Mutational analysis of a nanobody directed against a Rhodobacterales antitoxin

The starting design was a 114-residue nanobody that sat against its target using all three of its binding loops (CDR1 to CDR3) and several framework residues. The target was an antitoxin Xre/MbcA/ParS-like toxin-binding domain-containing protein from Rhodobacterales, possibly represented by a single domain. All structures and binding effects described here were computed, and none was measured.

Target sequence: MDDAERKIDEMTAELRARFENEFGDPAEMLAQPSLQPVLEALDPDYSELQKAAWLVAPCEDLDDEMPLRAVQKGEIDRVVLAAQQTRDITIG

Starting nanobody sequence: QVQLVESGGGLVQAEGSLRLSCLVSGDYLLVAIMGWYRQAPGKQREFVARIHPAGRTKYADSVRGRFTISKDNSKKTLYLQMGSLQPEDTAVYYCRLAYMGAYWGQGTQVTVSS

In silico complex, binder last:
């Protein structure tokens, strides 16, 4: 239904604006060289905004630390493993 | 300003079904990792199900095949469909939102009688 899609587009634009006010342009955040291994590991179905939001959300696979903060501490391999979990949401 | 309002809990007989809802304020459902957790009396809170922003899901082994997590972004609502309920599913169920912080609802009681 186009109405639901229209509502989601409006919600997305508003959320992007709020993200930009708090963190700046998501595209600029995601362009940082230190993040590239993490971004390559993330679920490819994530949008640009969803990738940026993942970086600033507490992550259970990182003991509720933000992925962005863990990267800043130099814990890249830990964060890549956590990002890979976004692809492995099949329960064995 | 994040608000999570849970509903749908109650008393149900074994093998019955319930659907829990969690109304999420704002636009956070579009980007947040959402989850359901539960805590039985005298036990630690445990993971039940998680849904990622792009729609992929994960379940605890104890509920796999019986519970389904889903969401409707335009209605700002997270759901947990619980089927084949057993007495050991008795717990307070909590909605969790993870985006720039972890936020929890107040919980809704689910009681499964034998």
């Amino acid at each position: 239904m186009d109405d639901a899609e229209r509502k989601i587009d409006e919600m997305t634009a508003e959320l992007r604006a709020r993200f930009e006010n708090e963190f700046g342009d998501p595209a600029e955040m995601l362009a940082q060289p230190s993040l590239q291994p993490v971004l390559e590991a993330l679920d490819p179905d994530y949008s640009e905004l969803q990738k940026a939001a993942w970086l600033v959300a507490p992550c259970e696979d990182l003991d509720d630390e933000m992925p962005l903060r863990a990267v800043q501490k130099g814990e890249i391999d830990r964060v890549v493993l956590a990002a890979q979990q976004t692809r492995d949401i099949t329960i064995g | 300003q994040v608000q999570l309002v849970e509903s749908g809990g109650g008393l149900v007989q074994a093998e019955g079904s319930l659907r829990l809802s969690c109304l999420v304020s704002g636009d956070y459902l579009l980007v947040a990792i959402m989850g359901w957790y539960r805590q039985a009396p005298g036990k630690q809170r445990e993971f039940v199900a998680r849904i990622h922003p792009a729609g992929r899901t994960k379940y605890a082994d104890s509920v796999r095949g019986r519970f389904t997590i889903s969401k409707d972004n335009s209605k700002k609502t997270l759901y947990l469909q619980m089927g084949s309920l057993q007495p050991e599913d008795t717990a307070v169920y909590y909605c969790r939102l993870a985006y720039m912080g972890a936020y929890w609802g107040q919980g809704t009681q689910v009681t499964v009688s034998s």

Residues were numbered sequentially along each chain, without an antibody numbering scheme. CDR1 lay on a largely nonpolar helical surface that included the target's M11, L15, L49 and A53. CDR2 gathered around the target's Y46 and the nearby acidic residues D43 and D45. CDR3 reached the target's F23 and A53 and, together with the binder's Y37 and R50, engaged an acidic loop containing the target's E60 and D64. Each round introduced one mutation into the best design so far, termed the template, and was judged against it.

Round 1. The Y28V variant looked, in the model, like a better binder than the template. The CDR1 tyrosine had made no stable contact with the target, and the valine only grazed the target's L15. Elsewhere, the binder's S74 gained a backbone hydrogen bond to the target's K7. Since valine added so little contact of its own, the benefit may have come from removing a bulky ring and letting the loop settle. Y28V was carried forward.

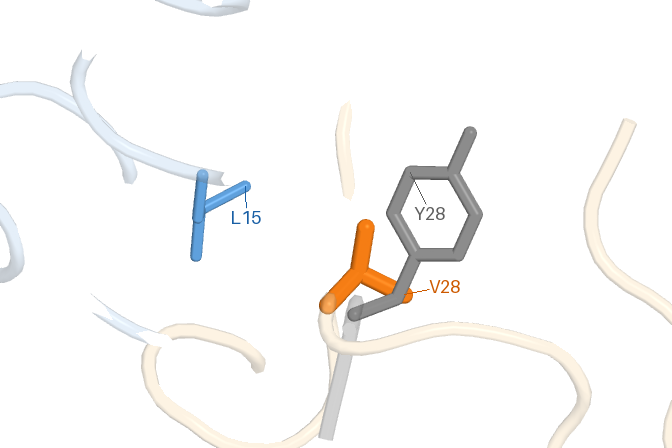
Y28V beside the target's L15, with the old side chain in gray, the new one in orange and target residues in blue. Here and below, any dashes link polar atoms that lie close in one sampled model; the discussion ignores those that don't recur across predictions.

Round 2. Our model estimated that L30F greatly diminished binding. The CDR1 leucine had packed against the target's M11 and T12. Phenylalanine kept T12 and the backbone hydrogen bond to the target's Q50, and also leaned on Q50, but it left M11. The binder's D27 lost contact with the target's L15 and the new S74 bond disappeared, although the binder's K58 gained a hydrogen bond to the target's Q85. The rigid ring probably fitted this helical surface less well than leucine.

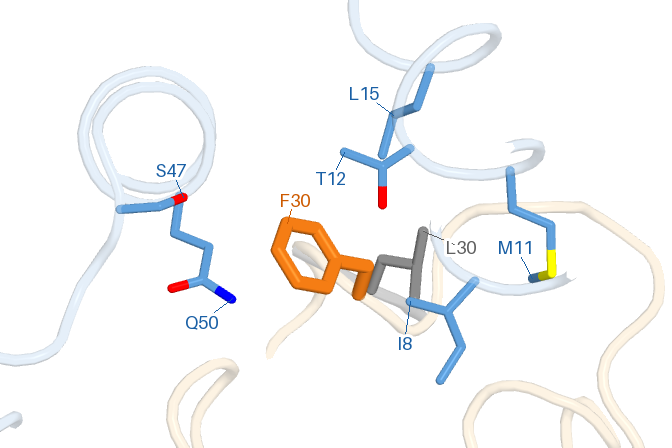
L30F among the target's M11, T12, L15 and Q50.

Round 3. With V31Y, predicted binding deteriorated sharply relative to the template. The CDR1 valine had nestled among the target's L15, L49, Q50 and A53, a mostly hydrophobic site well suited to a small branched side chain. The variant could not be placed on the target with confidence, so its contacts were unknown. Tyrosine was most likely too large for the space.

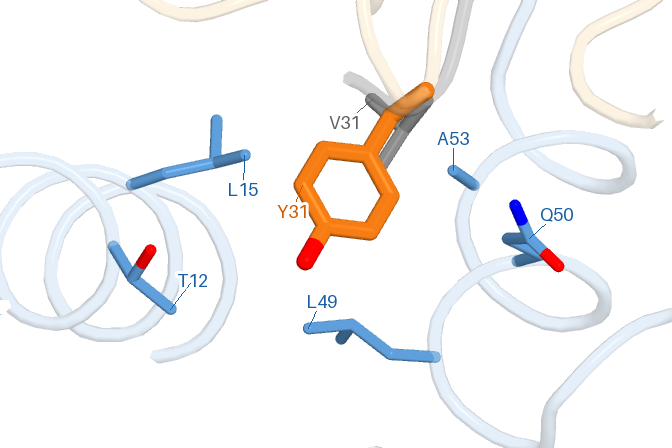
V31Y with the target's L15, L49, Q50 and A53.

Round 4. Swapped into the template, H52N was predicted to boost binding. The CDR2 histidine had hydrogen-bonded to the target's Y46 and packed against Y46 and T86. Asparagine still rested on Y46, but made hydrogen bonds to the target's D43 and the backbone of T86. Its compact amide, which can both donate and accept such bonds, seemed well matched to the gap between two target loops. The binder's R50 also gained a salt bridge to the target's D61, and the binder's L30 replaced N73 as a partner of the target's I8. H52N joined Y28V in the template.

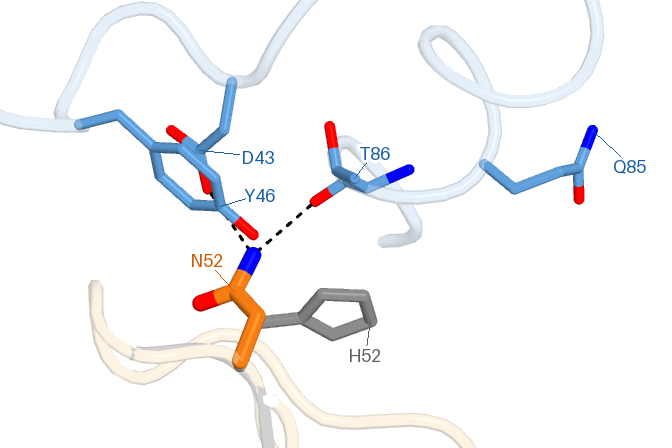
H52N with the target's D43, Y46 and T86.

Round 5. The binder was altered by A54L, and its modelled grip on the target was much loosened. Alanine in CDR2 had fitted against the target's D45 and Y46. Leucine kept both contacts and extended to the target's D43, but the binder's N52 lost its hydrogen bond to D43 and R56 no longer packed on the target's R87. The added hydrocarbon apparently crowded an acidic site that was better served by polar partners.

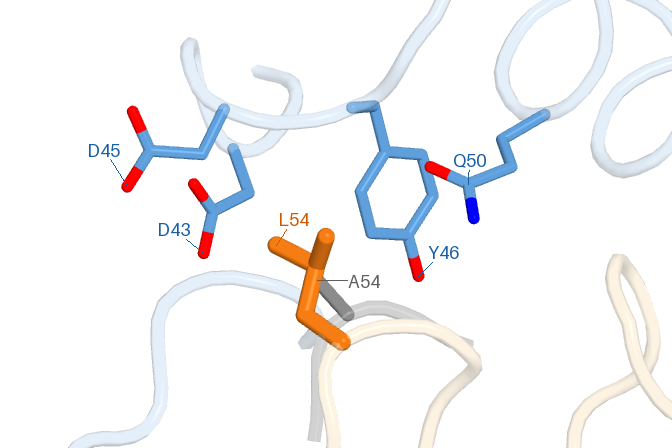
A54L against the target's D43, D45 and Y46.

Round 6. Given Y99L, the model expected greatly diminished binding. The CDR3 tyrosine had packed on the target's A53, whereas leucine only brushed A53, A57 and P58. The binder's R56 picked up the target's I89, and the target's I8 passed from the binder's L30 back to N73. Leucine evidently did not replace what tyrosine supplied, though this mutation alone could not distinguish the ring from its hydroxyl. The template kept Y99.

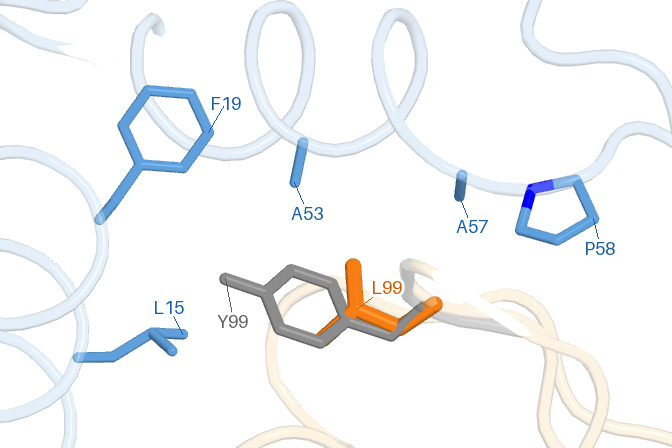
Y99L near the target's A53, A57 and P58.

Round 7. The A54Y variant looked like a far worse binder than the template in the prediction. Where alanine had lain against the target's D45 and Y46, the tyrosine variant gave no reliable bound arrangement. Both a branched aliphatic side chain and an aromatic one had now fared badly here, which suggested that the limit was one of size.

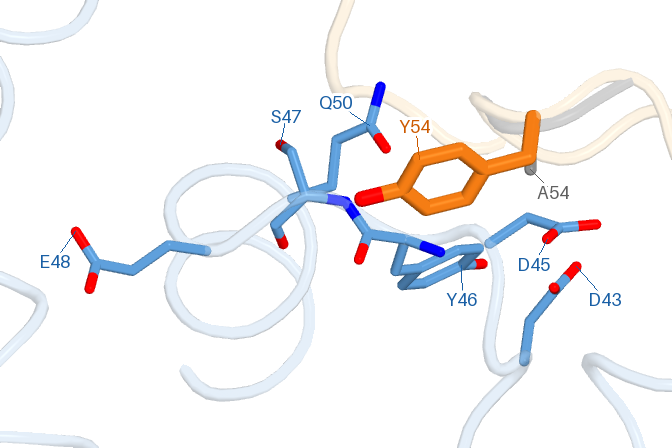
A54Y, with the variant laid onto the earlier design's pose, beside the target's D43, D45 and Y46.

Round 8. Our model estimated that R56T severely weakened binding. The CDR2 arginine had formed salt bridges with the target's D43 and D45 and packed on R87. Threonine, short and uncharged, made only glancing contact with the target's D43 and T86. The binder's R96 also lost its packing and salt bridge with the target's E60. This acidic site appeared to need the reach and positive charge of arginine.

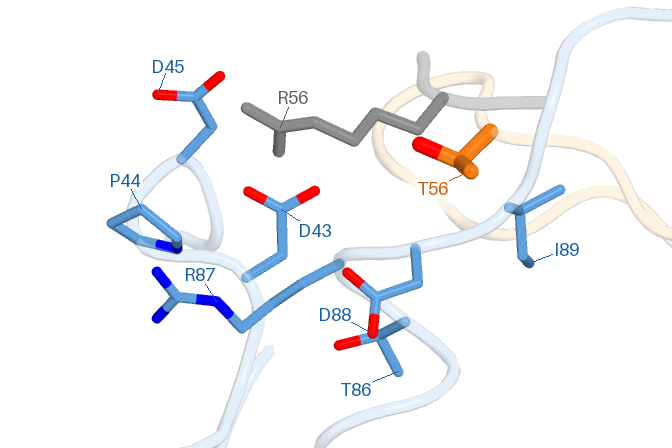
R56T with the target's D43, D45, T86 and R87.

Round 9. With P53I, computed binding fell far below that of the template. The CDR2 proline had packed on the target's Y46 and Q50. Isoleucine preserved both contacts and added a backbone hydrogen bond to Y46, while the binder's R50 lost its salt bridge to the target's D61. These changes hardly explained so large a decline. Proline restricts the backbone, and it may have held the loop in a favorable shape.

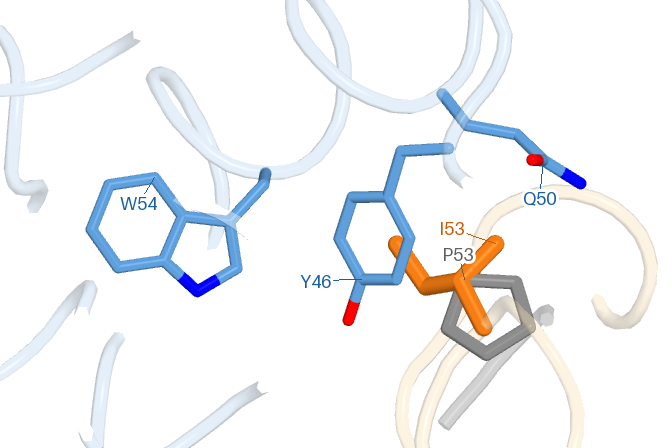
P53I beside the target's Y46, Q50 and W54.

Round 10. Introduced into the template, L30Q was predicted to impair binding substantially. Leucine had by now covered the target's I8, M11 and T12, of which glutamine retained only M11, along with the backbone hydrogen bond to Q50. The binder's D27 lost the target's L15 and its salt bridge with R18, and S74 left the target's A4. The binder's N73 and Y99 found new contacts with the target's I8 and L15, respectively. Taken with L30F, this implied that the site favored both the nonpolar character and the shape of leucine.

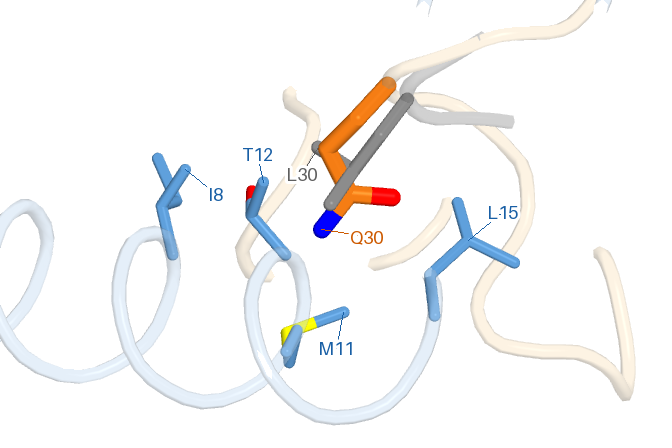
L30Q against the target's I8, M11 and T12.

Round 11. The binder was altered by Y59W, and its predicted grip stayed about as it was. The CDR2 tyrosine had no lasting target contact, whereas tryptophan packed on T90 and G92 at the target's C-terminus. The binder's K58 gained a hydrogen bond to the target's Q85, and R64 bonded to the backbone of the target's I91 and touched G92. Chain ends are often mobile, which may be why these additions counted for little. The mutation was not retained.

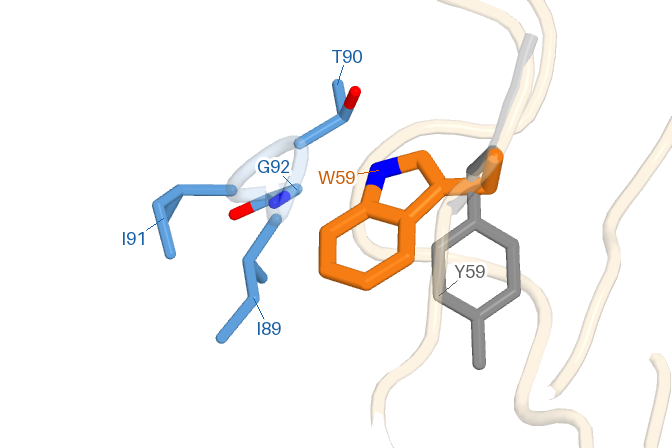
Y59W beside the target's T90, I91 and G92.

Round 12. Given V28Y, which restored the original residue in the presence of N52, the model expected much poorer binding. Tyrosine now packed on the target's L15, which valine had only skimmed. However, the binder's L30 lost the target's I8, R50 lost its salt bridge to the target's E60, and M100 left the target's E22. As in the first round, the smaller residue was preferred, perhaps because the ring disturbed the seating of the wider interface.

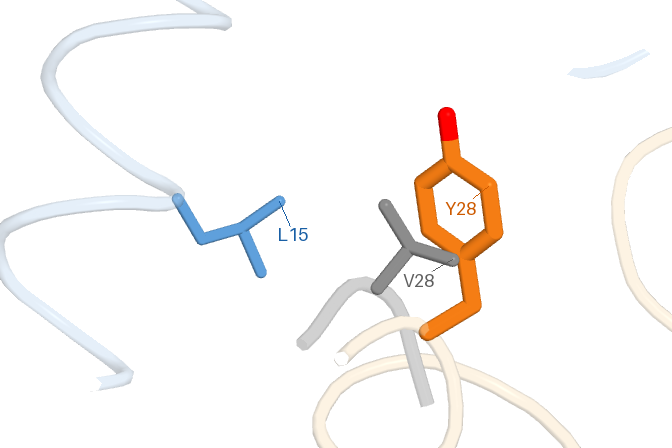
V28Y next to the target's L15.

Round 13. The Y99F variant looked like a much worse binder than the template in the model. Phenylalanine packed on the target's A53 just as tyrosine had, and the only other change was that the binder's N73 replaced L30 at the target's I8. Leucine and phenylalanine both lack the tyrosine hydroxyl, so that group may have mattered. It formed no identified hydrogen bond with the target, however, and the contacts left the size of the loss unexplained.

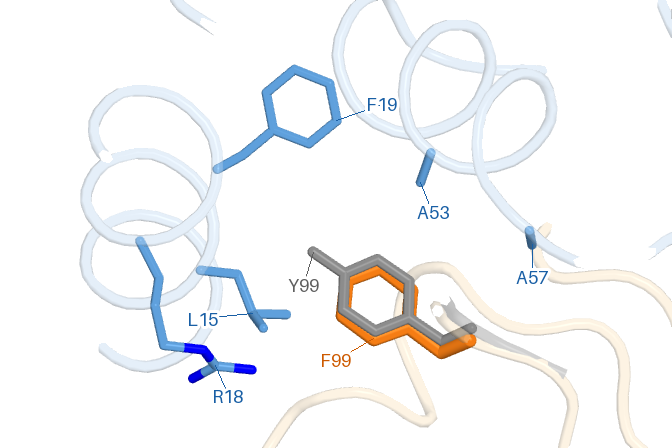
Y99F with the target's L15, F19 and A53.

Round 14. Our model estimated that A98L diminished binding. The CDR3 alanine had lightly touched the target's A57 and P58, whereas leucine just reached E60. The binder's Y37 lost both its hydrogen bond and its packing with E60. The binder's L30 also shifted from the target's I8 to L15, leaving I8 to N73. The larger side chain plausibly intruded on the polar network around the glutamate.

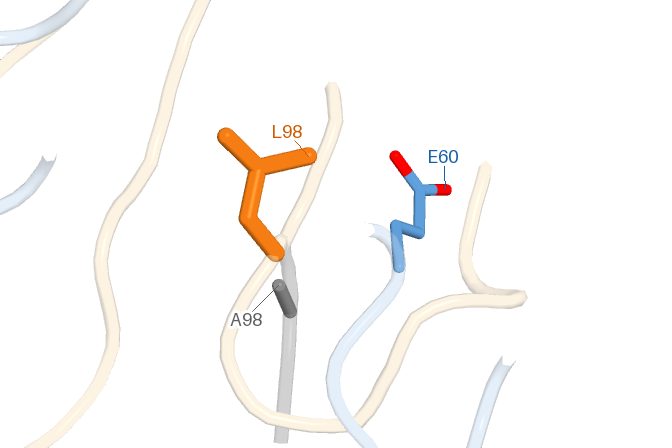
A98L near the target's E60, with the old binder laid onto the new pose.

Round 15. With R96Y, predicted binding deteriorated relative to the template. The CDR3 arginine had packed on the target's E60 and formed salt bridges with E60 and D64, while tyrosine held no persistent target contact. The binder's Y37 stopped packing on E60, and N73 again displaced L30 at the target's I8. A neutral ring presumably could not substitute for a positive charge facing two carboxylates.

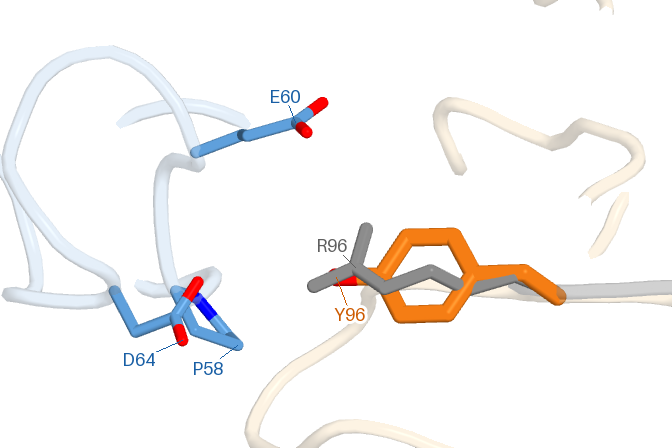
R96Y with the target's P58, E60 and D64.

Round 16. Swapped into the template, D27L was predicted to impair binding. The CDR1 aspartate had packed on the target's M11 and L15 and formed a salt bridge with R18, despite lying near the like charge of the target's E14. Leucine removed that repulsion and packed on M11, E14 and L15, but gave up the salt bridge. The binder's L30 again moved from the target's I8 to L15, with N73 taking I8. The pairing with R18 seemed to be worth more than the nearby glutamate cost.

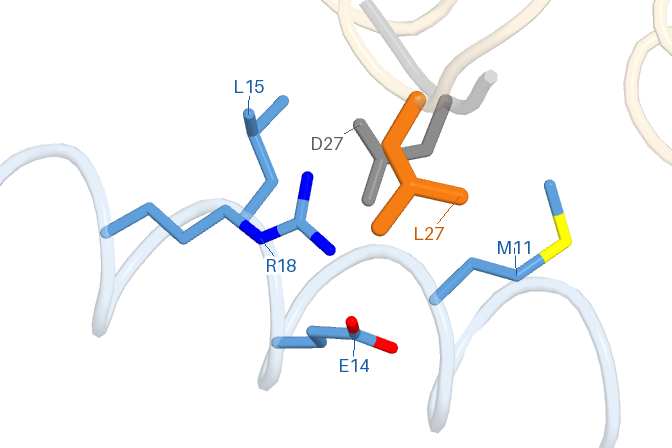
D27L among the target's M11, E14, L15 and R18.

The best design overall was the template established in round 4, carrying Y28V and H52N. It was predicted to bind far better than the starting nanobody, and its interface was modelled with confidence.

Final nanobody sequence: QVQLVESGGGLVQAEGSLRLSCLVSGDVLLVAIMGWYRQAPGKQREFVARINPAGRTKYADSVRGRFTISKDNSKKTLYLQMGSLQPEDTAVYYCRLAYMGAYWGQGTQVTVSS

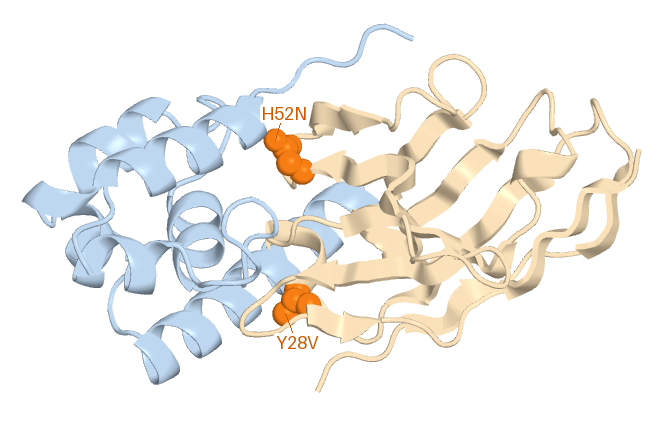
The final complex, with the target in pale blue, the binder in pale orange and the side chains that differ from the start as orange spheres.

Taken together, the predictions favored aliphatic side chains of modest size on the target's helical surface: leucine at binder position 30 against the target's I8, M11 and T12, valine at 31 among the target's L15, L49, Q50 and A53, and valine over tyrosine at 28. They also favored complementary charges, with the binder's R56 facing the target's D43 and D45, R96 facing E60 and D64, and D27 facing R18. The binder's Y37 and R50 supported the contact with E60 but were never mutated. Around the target's Y46, the preferred binder residues were a hydrogen-bonding asparagine at 52, proline at 53 and a small alanine at 54. In CDR3, the model preferred alanine at 98 and tyrosine, with its hydroxyl, at 99. The changes it disfavored were added bulk at 28, 30, 31, 54 or 98, a polar residue at 30, and the removal of charges engaged in salt bridges, while extra contact with the target's C-terminus brought no predicted gain.